Researcher: A tyrosine stands out in a loop beside the helices of this site. The target is a PadR N-terminal domain-containing transcription regulator, and the binder is a nanobody, numbered sequentially along its chain.

Target: MTLNRKFFLGFIRIHILHKASQGEIYGVQMIKELENHGYEVSPGTMYPILHALEREGFLKSRKENVQGKIRKYYRITGKGQKILTESRKKVSELTREIMV

Starting nanobody: QVQLQESGGGLVQAGDSLRLSCTTSGSTSRLILIGWFRQAPGEEREFGASILYFGMTLYADSVKGRFTISRDNAKNTVYLQMNSLKAEDTAVYYCAALFPTDRDYSSFRVYWGQGTQVTVSS

Modelled complex:
């Protein structure tokens, strides 16, 4: 059970870092993208993950006023990019173990 | 339930290119990835390339730089572009899709296609 939870959380973290490497992201965007793929991820799950990634130095945030609402945008850091690159290798290993 | 159908295999010369297609039918909700695996005669099936649901691509070292996986969502099709083919690339190529079997991701299921033969003569 706990190992498989780490699996899913690992994919969500990699997904966030991958999207952040392509441009700034925000929480509602990520929730909607996951939902479009059939993954139900609540704000109570998403925002702690974003917070942890920023605390670990993988993301950096800024705030912006968008249509009268404050939105927190995240960008990937150099440290985040390094971890994303390393994560590709781990996902490959895991995929081989599950699928073959 | 998802069904996968490969196409595009054949006989080619070393150095040639070939594009494989994997068309999906059925639901792709909660799809984790679609990938290409290959099996040469007398060998175990091995990973070639995969594309995750969010677009990240992964490659085995043996094909990196020569093969490119891509996706056309409008056609429900994943492609494997194989360039600079070598005799060692001769294999049956299988498309496979990985899904969770529950909502807490405690277990997974793999759906396989029937395979398509690729033969590279020297």
């Amino acid at each position: 059970m706990t190992l498989n939870r780490k699996f899913f959380l690992g994919f969500i973290r990699i997904h966030i870092l991958h999207k952040a490497s392509q441009g700034e992201i925000y929480g509602v965007q990520m929730i909607k993208e996951l939902e479009n793929h059939g993954y139900e991820v609540s704000p109570g799950t998403m925002y702690p993950i974003l917070h942890a990634l920023e605390r670990e130095g993988f993301l950096k945030s800024r705030k912006e006023n968008v249509q009268g609402k404050i939105r927190k945008y995240y960008r990937i850091t150099g440290k985040g990019q390094k971890i994303l690159t390393e994560s590709r290798k781990k996902v490959s290993e895991l995929t081989r173990e599950i699928m073959v | 339930q998802v069904q996968l159908q490969e196409s595009g295999g054949g006989l080619v010369q070393a150095g040639d290119s070939l594009r494989l297609s994997c068309t999906t039918s059925g639901s792709t909700s909660r799809l984790i990835l679609i990938g290409w695996f290959r099996q040469a005669p007398g060998e175990e099936r091995e990973f070639g390339a995969s594309i995750l649901y969010f677009g990240m691509t992964l490659y085995a070292d043996s094909v990196k730089g020569r093969f490119t996986i891509s996706r056309d969502n409008a056609k429900n099709t994943v492609y494997l572009q194989m360039n600079s083919l070598k005799a060692e690339d001769t294999a049956v190529y299988y498309c496979a899709a990985l899904f969770p079997t529950d909502r807490d991701y405690s277990s997974f299921r793999v759906y396989w296609g029937q395979g398509t033969q690729v033969t590279v003569s020297s």

Modeller: That is target Tyr39, which lies against the binder's CDR1 and CDR3 loops, while CDR2 meets the helices. Every structure and binding effect here is computed rather than measured. The baseline is the best design so far, and all substitutions are in the binder.

Researcher: Does p.Met56Glu/p.Tyr59Thr/p.Arg103Lys/p.Phe108Tyr give better affinity than the baseline?

Modeller: No, predicted affinity is poorer. In CDR2, Glu56 gains a hydrogen bond to target His18 and a salt bridge to Arg88, but gives up methionine's packing on Ile14 and Leu84. In CDR3, Lys103 drops the salt bridge to target Glu40, and Tyr108 loses target Ile98. Position 59 makes no steady contact. The new polar bonds apparently fail to repay those losses.

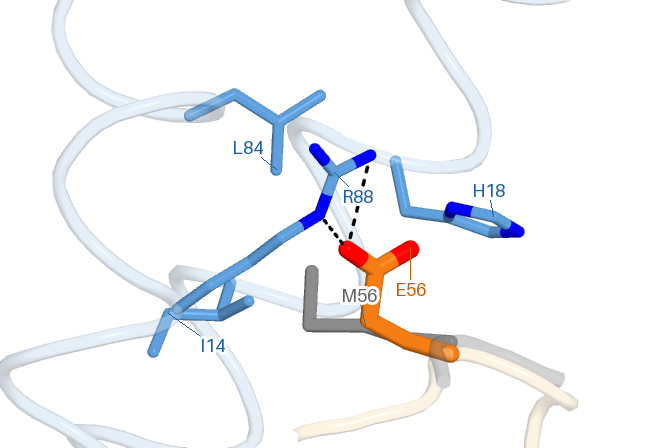
Binder p.Met56Glu near target Ile14, His18, Leu84 and Arg88, with the old side chain gray, the new one orange and target residues blue. Here and below, any dashes link polar atoms that lie close in one sampled model; some don't hold up in repeat predictions, and the text doesn't count them.

Researcher: What's the binding verdict on p.Leu98Trp/p.Ser107Leu?

Modeller: Indifferent, with no real change predicted. Trp98 in CDR3 keeps target Ile98 and trades Met99 for Leu94, while binder Trp112 picks up Met99. Position 107 has no steady partner either way. This looks like an even exchange of hydrophobic contacts, and the baseline stays.

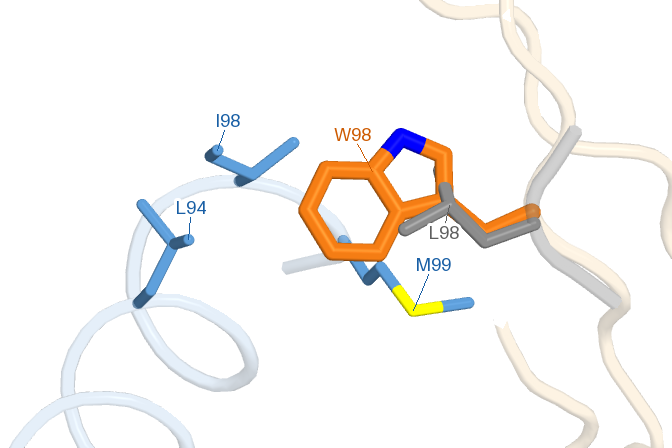
Binder p.Leu98Trp beside target Leu94, Ile98 and Met99.

Researcher: Does p.Arg30Ser/p.Ile32Tyr/p.Tyr53His/p.Ser106Asn make the binder stickier?

Modeller: No, it is predicted to be far less sticky, with no reliable docked arrangement. In the baseline, Arg30 lies along target His37, Gly38 and Tyr39, while Tyr53 hydrogen-bonds to target His15 and packs on Leu34, His37 and Tyr39. Shrinking both plausibly removes support, though the other substitutions could contribute.

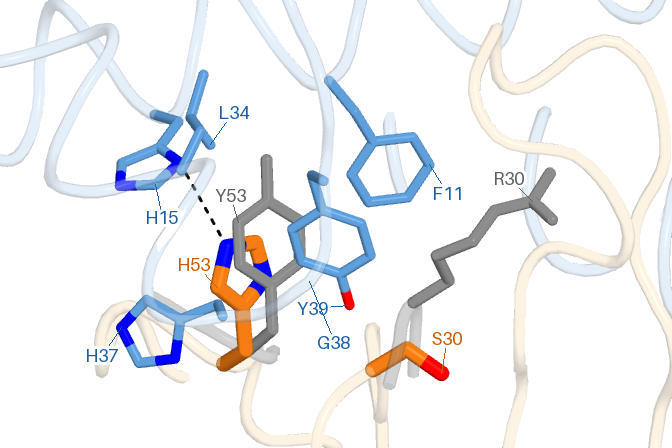
Binder p.Tyr53His and p.Arg30Ser near target His15, Leu34, His37 and Tyr39.

Researcher: Does the p.Ser29Tyr/p.Arg30Phe/p.Tyr53Gly/p.Leu98Lys variant outperform the baseline at binding?

Modeller: No, it is predicted to underperform badly, and its placement is uncertain. Arg30 and Tyr53 are again replaced, with glycine removing the ring altogether. Lys98 also puts a charge where leucine meets the target's nonpolar Ile98 and Met99. Any of these might be responsible.

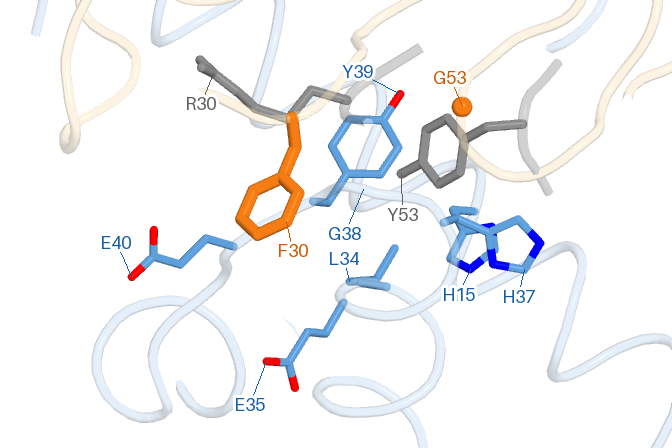
Binder p.Arg30Phe and p.Tyr53Gly near target His15, Leu34, His37 and Tyr39.

Researcher: Does p.Ser29Leu/p.Leu58Val weaken or strengthen the association?

Modeller: It strengthens the predicted association and becomes the baseline. Leu29 in CDR1 rests on target Gly38, which serine only grazes. Val58 in CDR2 keeps target Arg88 and Val91 and adds Ser92. Framework residues Phe37 and Phe47 reach target Thr95, although some packing elsewhere is lost. The shorter valine may let that helix sit closer, but the two effects cannot be separated.

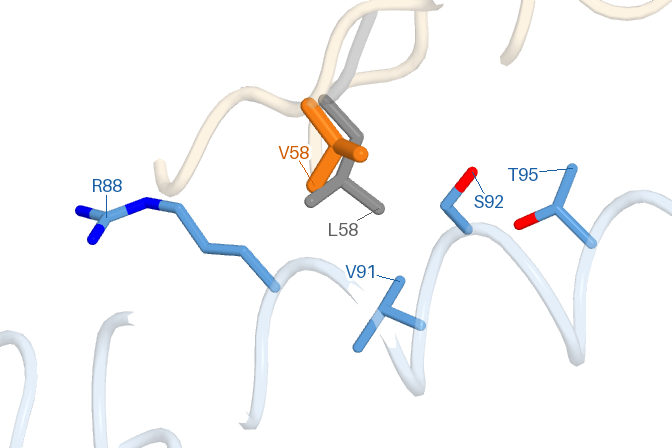
Binder p.Leu58Val beside target Arg88, Val91, Ser92 and Thr95.

Researcher: True or false: p.Leu33Pro/p.Tyr53Glu/p.Phe54Val/p.Tyr105Phe costs the binder some binding.

Modeller: True, the predicted loss is large, and no trustworthy complex emerges. CDR2 loses both Tyr53 and Phe54, the ring covering target Ile14, His15 and His18. Proline could also distort the backbone where Leu33 meets target Met99. Among such changes, the effect of removing Tyr105's hydroxyl is unreadable.

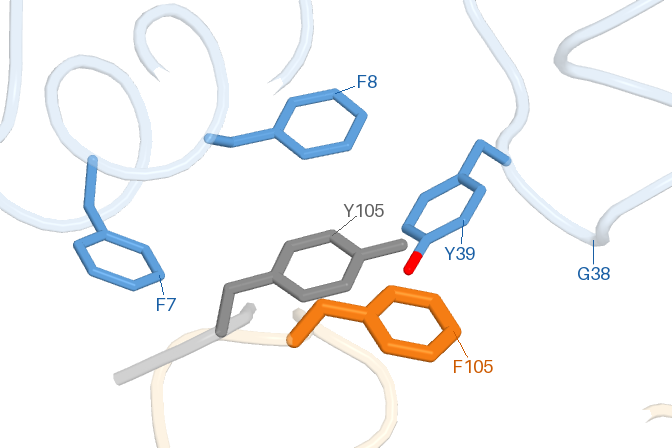
Binder p.Tyr105Phe, laid onto the earlier design's pose, near target Phe7, Phe8, Gly38 and Tyr39.

Researcher: Does p.Phe54His/p.Val110Met improve on the baseline's affinity?

Modeller: No, predicted affinity is much poorer. His54 keeps target His15 and His18, and its backbone hydrogen-bonds to His18, but it loses Ile14. Met110 in CDR3 merely brushes target Met99, where valine packs, and binder Phe47 loses target Arg96. Both sites probably prefer their original nonpolar fit.

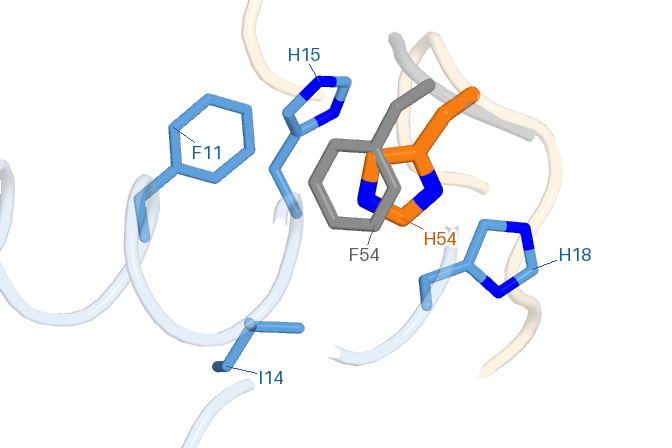
Binder p.Phe54His beside target Phe11, Ile14, His15 and His18.

Researcher: What's the verdict on p.Leu29Tyr/p.Phe54Tyr/p.Gly55Asp/p.Leu98Phe?

Modeller: Strongly unfavorable for predicted binding, with no dependable pose. Every side chain grows. Tyr54 adds a hydroxyl to a ring that packs on the target helix, and Asp55 puts a charge where glycine skims target His18. Crowding at CDR2 is plausible, but there are no reliable contacts to confirm it.

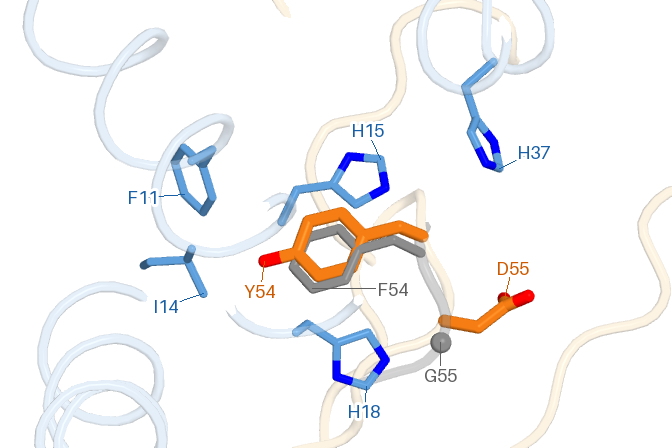
Binder p.Phe54Tyr and p.Gly55Asp near target Ile14, His15 and His18.

Researcher: Is the binder stickier with p.Ile32Met/p.Gly55Ala?

Modeller: No, far less sticky in the predictions. Met32 in CDR1 keeps target Phe11 and adds Phe8, and Ala55 only grazes the target. However, binder Tyr53 loses its hydrogen bond to target His15, Arg30 its backbone bond to target His37, and Leu52 its packing on target Val91. Either substitution may shift the loops enough to outweigh the added packing.

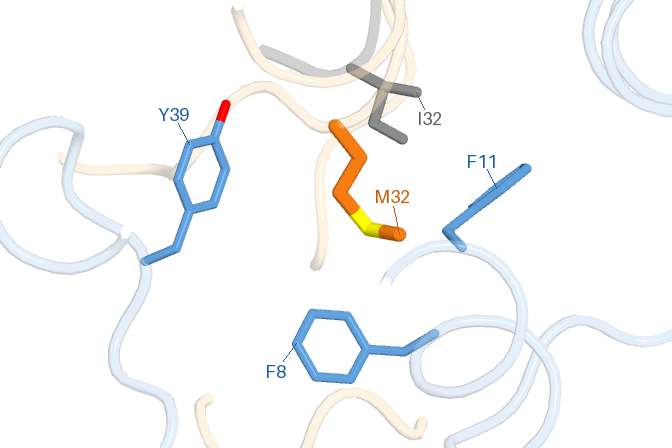
Binder p.Ile32Met beside target Phe8, Phe11 and Tyr39.

Researcher: Does p.Ser106Thr outperform the baseline?

Modeller: No, they are predicted to bind alike. Serine at this CDR3 position brushes target Asn4, and threonine just as lightly brushes Thr2, Leu3 and Asn4. The extra methyl group finds no firm contact, and the baseline stays.

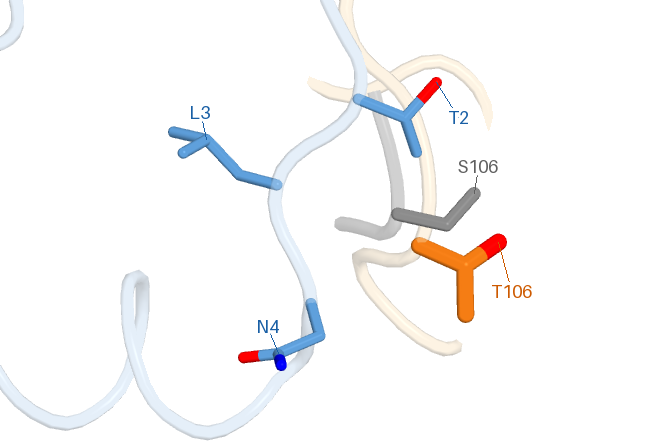
Binder p.Ser106Thr near target Thr2, Leu3 and Asn4.

Researcher: Does p.Arg109Lys weaken or strengthen the association?

Modeller: Neither, according to the prediction. This CDR3 position has no steady target contact with either side chain, and the positive charge is preserved. Arg109 remains.

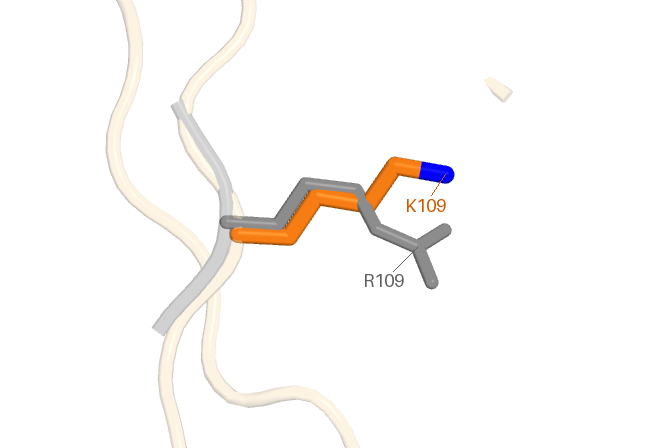
Binder p.Arg109Lys, with no target residue close enough to draw.

Researcher: True or false: p.Ile32Leu/p.Thr101Val/p.Ser106Thr/p.Phe108Tyr sacrifices some binding.

Modeller: False, it gains predicted binding and becomes the baseline. Leu32 keeps target Phe11 and adds Phe7. Thr106 and Tyr108 form backbone-to-backbone hydrogen bonds with target Leu3 and Met1, respectively, and Tyr108 packs on Leu3 as well as Phe7. Binder Tyr105 gains a hydrogen bond to the backbone of target Glu40, while Val101 has no steady contact.

CDR3 seems to secure the target's N-terminus. Yet Thr106 alone is neutral and Tyr108 also appears in a weaker variant, so the credit belongs to the combination.

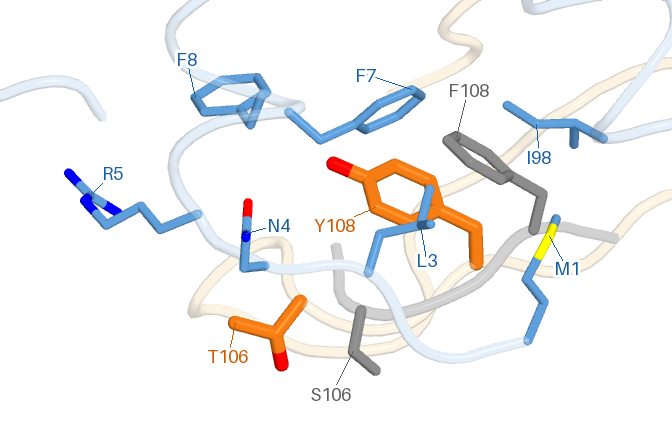
Binder p.Phe108Tyr and p.Ser106Thr near target Met1, Leu3, Asn4 and Phe7.

Researcher: Does p.Asp104Trp give better affinity than the baseline?

Modeller: No, predicted affinity is poorer. Like aspartate, Trp104 in CDR3 hardly reaches target Arg5. Binder Leu32 moves from target Phe7 and Phe11 to Tyr39, and binder Tyr105 trades its bond to target Glu40 for a backbone bond to Arg5. The bulky ring probably disturbs the loops without finding a surface of its own.

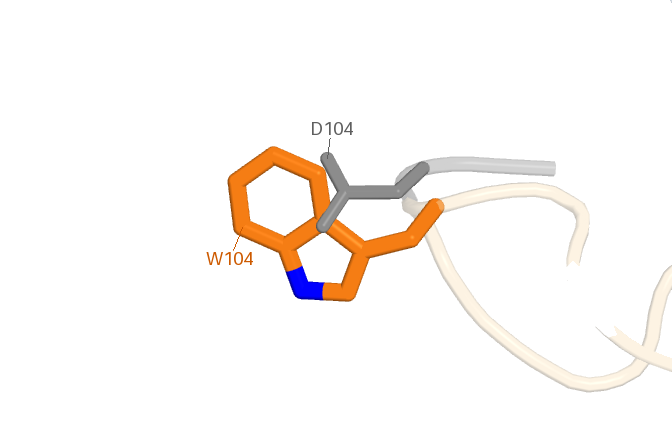
Binder p.Asp104Trp, with no target residue near enough to show.

Researcher: What's the binding verdict on p.Pro100Val?

Modeller: Favorable, with stronger predicted binding, so it is carried forward. Valine in CDR3 packs against target Tyr39, which proline only skims. Binder Arg30 gains a hydrogen bond to the backbone of target Gly38, though Leu32 loses target Phe7. This substitution stands alone, so the gain is its own, probably because the branched side chain fits the ring better or the freed backbone can settle.

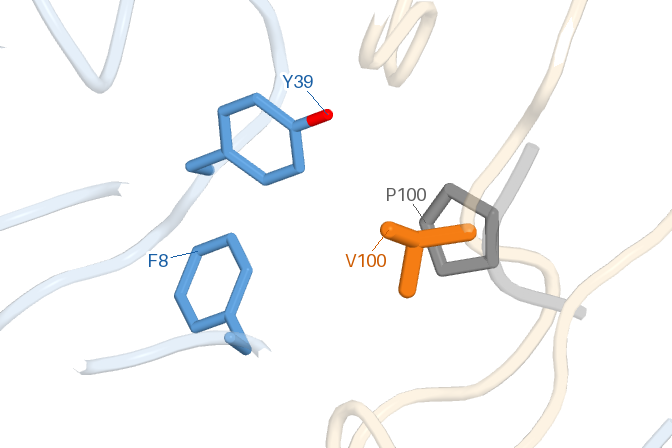
Binder p.Pro100Val beside target Phe8 and Tyr39.

Researcher: Does p.Leu31Phe/p.Tyr53Thr/p.Leu98Val/p.Thr106Glu make the binder stickier?

Modeller: No, it is predicted to be much less sticky. Phe31 keeps the backbone bond to target Tyr39. Thr53 touches target Phe11 and His37 but loses His15, Leu34 and Tyr39. Binder Val98 and Leu33 both lose target Met99, and Glu106 gives up the backbone bond to target Leu3 while packing on Arg5. The damage appears spread across the interface.

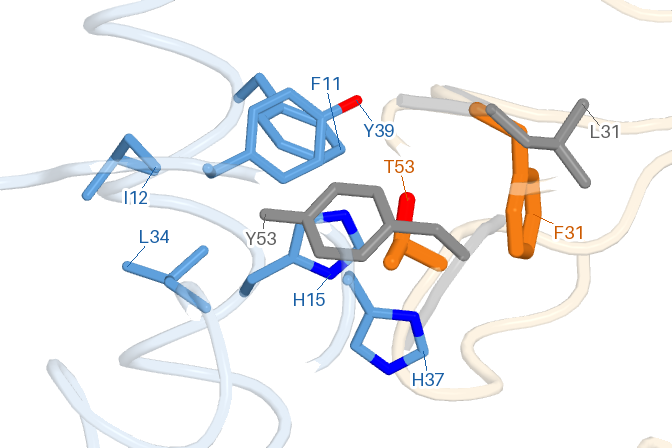
Binder p.Tyr53Thr and p.Leu31Phe near target Phe11, His15, Leu34, His37 and Tyr39.

Researcher: Does p.Leu31Pro/p.Leu32Ala/p.Val58Ile/p.Tyr105Leu outperform the baseline?

Modeller: No, it falls far short in predicted binding. Pro31, which has no backbone NH, loses the bond to target Tyr39. Ala32 bonds there instead but leaves Phe11, and binder Leu29 and Arg30 lose contacts with target His37. Ile58 drops target Ser92. Leu105 keeps target Phe8 and Tyr39 but has no hydroxyl for Glu40's backbone. A loosened CDR1 is a likely contributor.

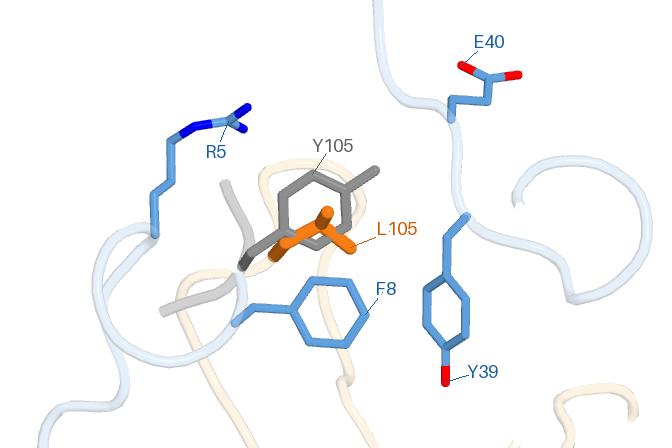
Binder p.Tyr105Leu near target Arg5, Phe8, Tyr39 and Glu40.

Researcher: Which design comes out best overall?

Modeller: The one carrying p.Ser29Leu/p.Ile32Leu/p.Leu58Val/p.Pro100Val/p.Thr101Val/p.Ser106Thr/p.Phe108Tyr. It is predicted to bind far better than the starting nanobody, with a confidently modelled interface.

Its sequence: QVQLQESGGGLVQAGDSLRLSCTTSGSTLRLLLIGWFRQAPGEEREFGASILYFGMTVYADSVKGRFTISRDNAKNTVYLQMNSLKAEDTAVYYCAALFVVDRDYTSYRVYWGQGTQVTVSS

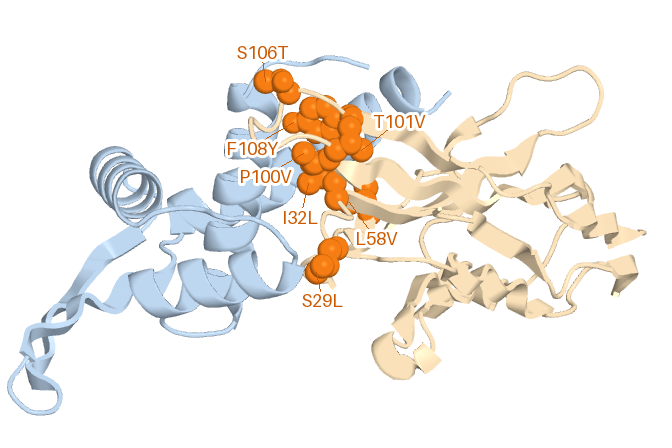
The whole final complex, with the target pale blue, the binder pale orange and side chains that differ from the start as orange spheres.

Researcher: What does this target want from a binder?

Modeller: The predictions favor close nonpolar packing supported by backbone hydrogen bonds. Around the target's Tyr39 loop, they favor binder Leu29, Arg30, a residue at 31 that keeps its backbone bond, Val100 and Tyr105. On the helix bearing target Phe11 and His15, they favor binder Leu32, the rings of Tyr53 and Phe54, and Met56, with glycine at 55.

The target's C-terminal helix suits hydrophobic binder side chains: Leu33, Val58, Leu98, Val110 and the framework's Phe37 and Phe47. Its N-terminus pairs with binder Thr106 and Tyr108.

The predictions argue against losing the CDR2 rings, putting charges on nonpolar patches, placing proline in CDR1 or adding tryptophan at 104. Most of those warnings come from combined substitutions, so they are less certain for any single position.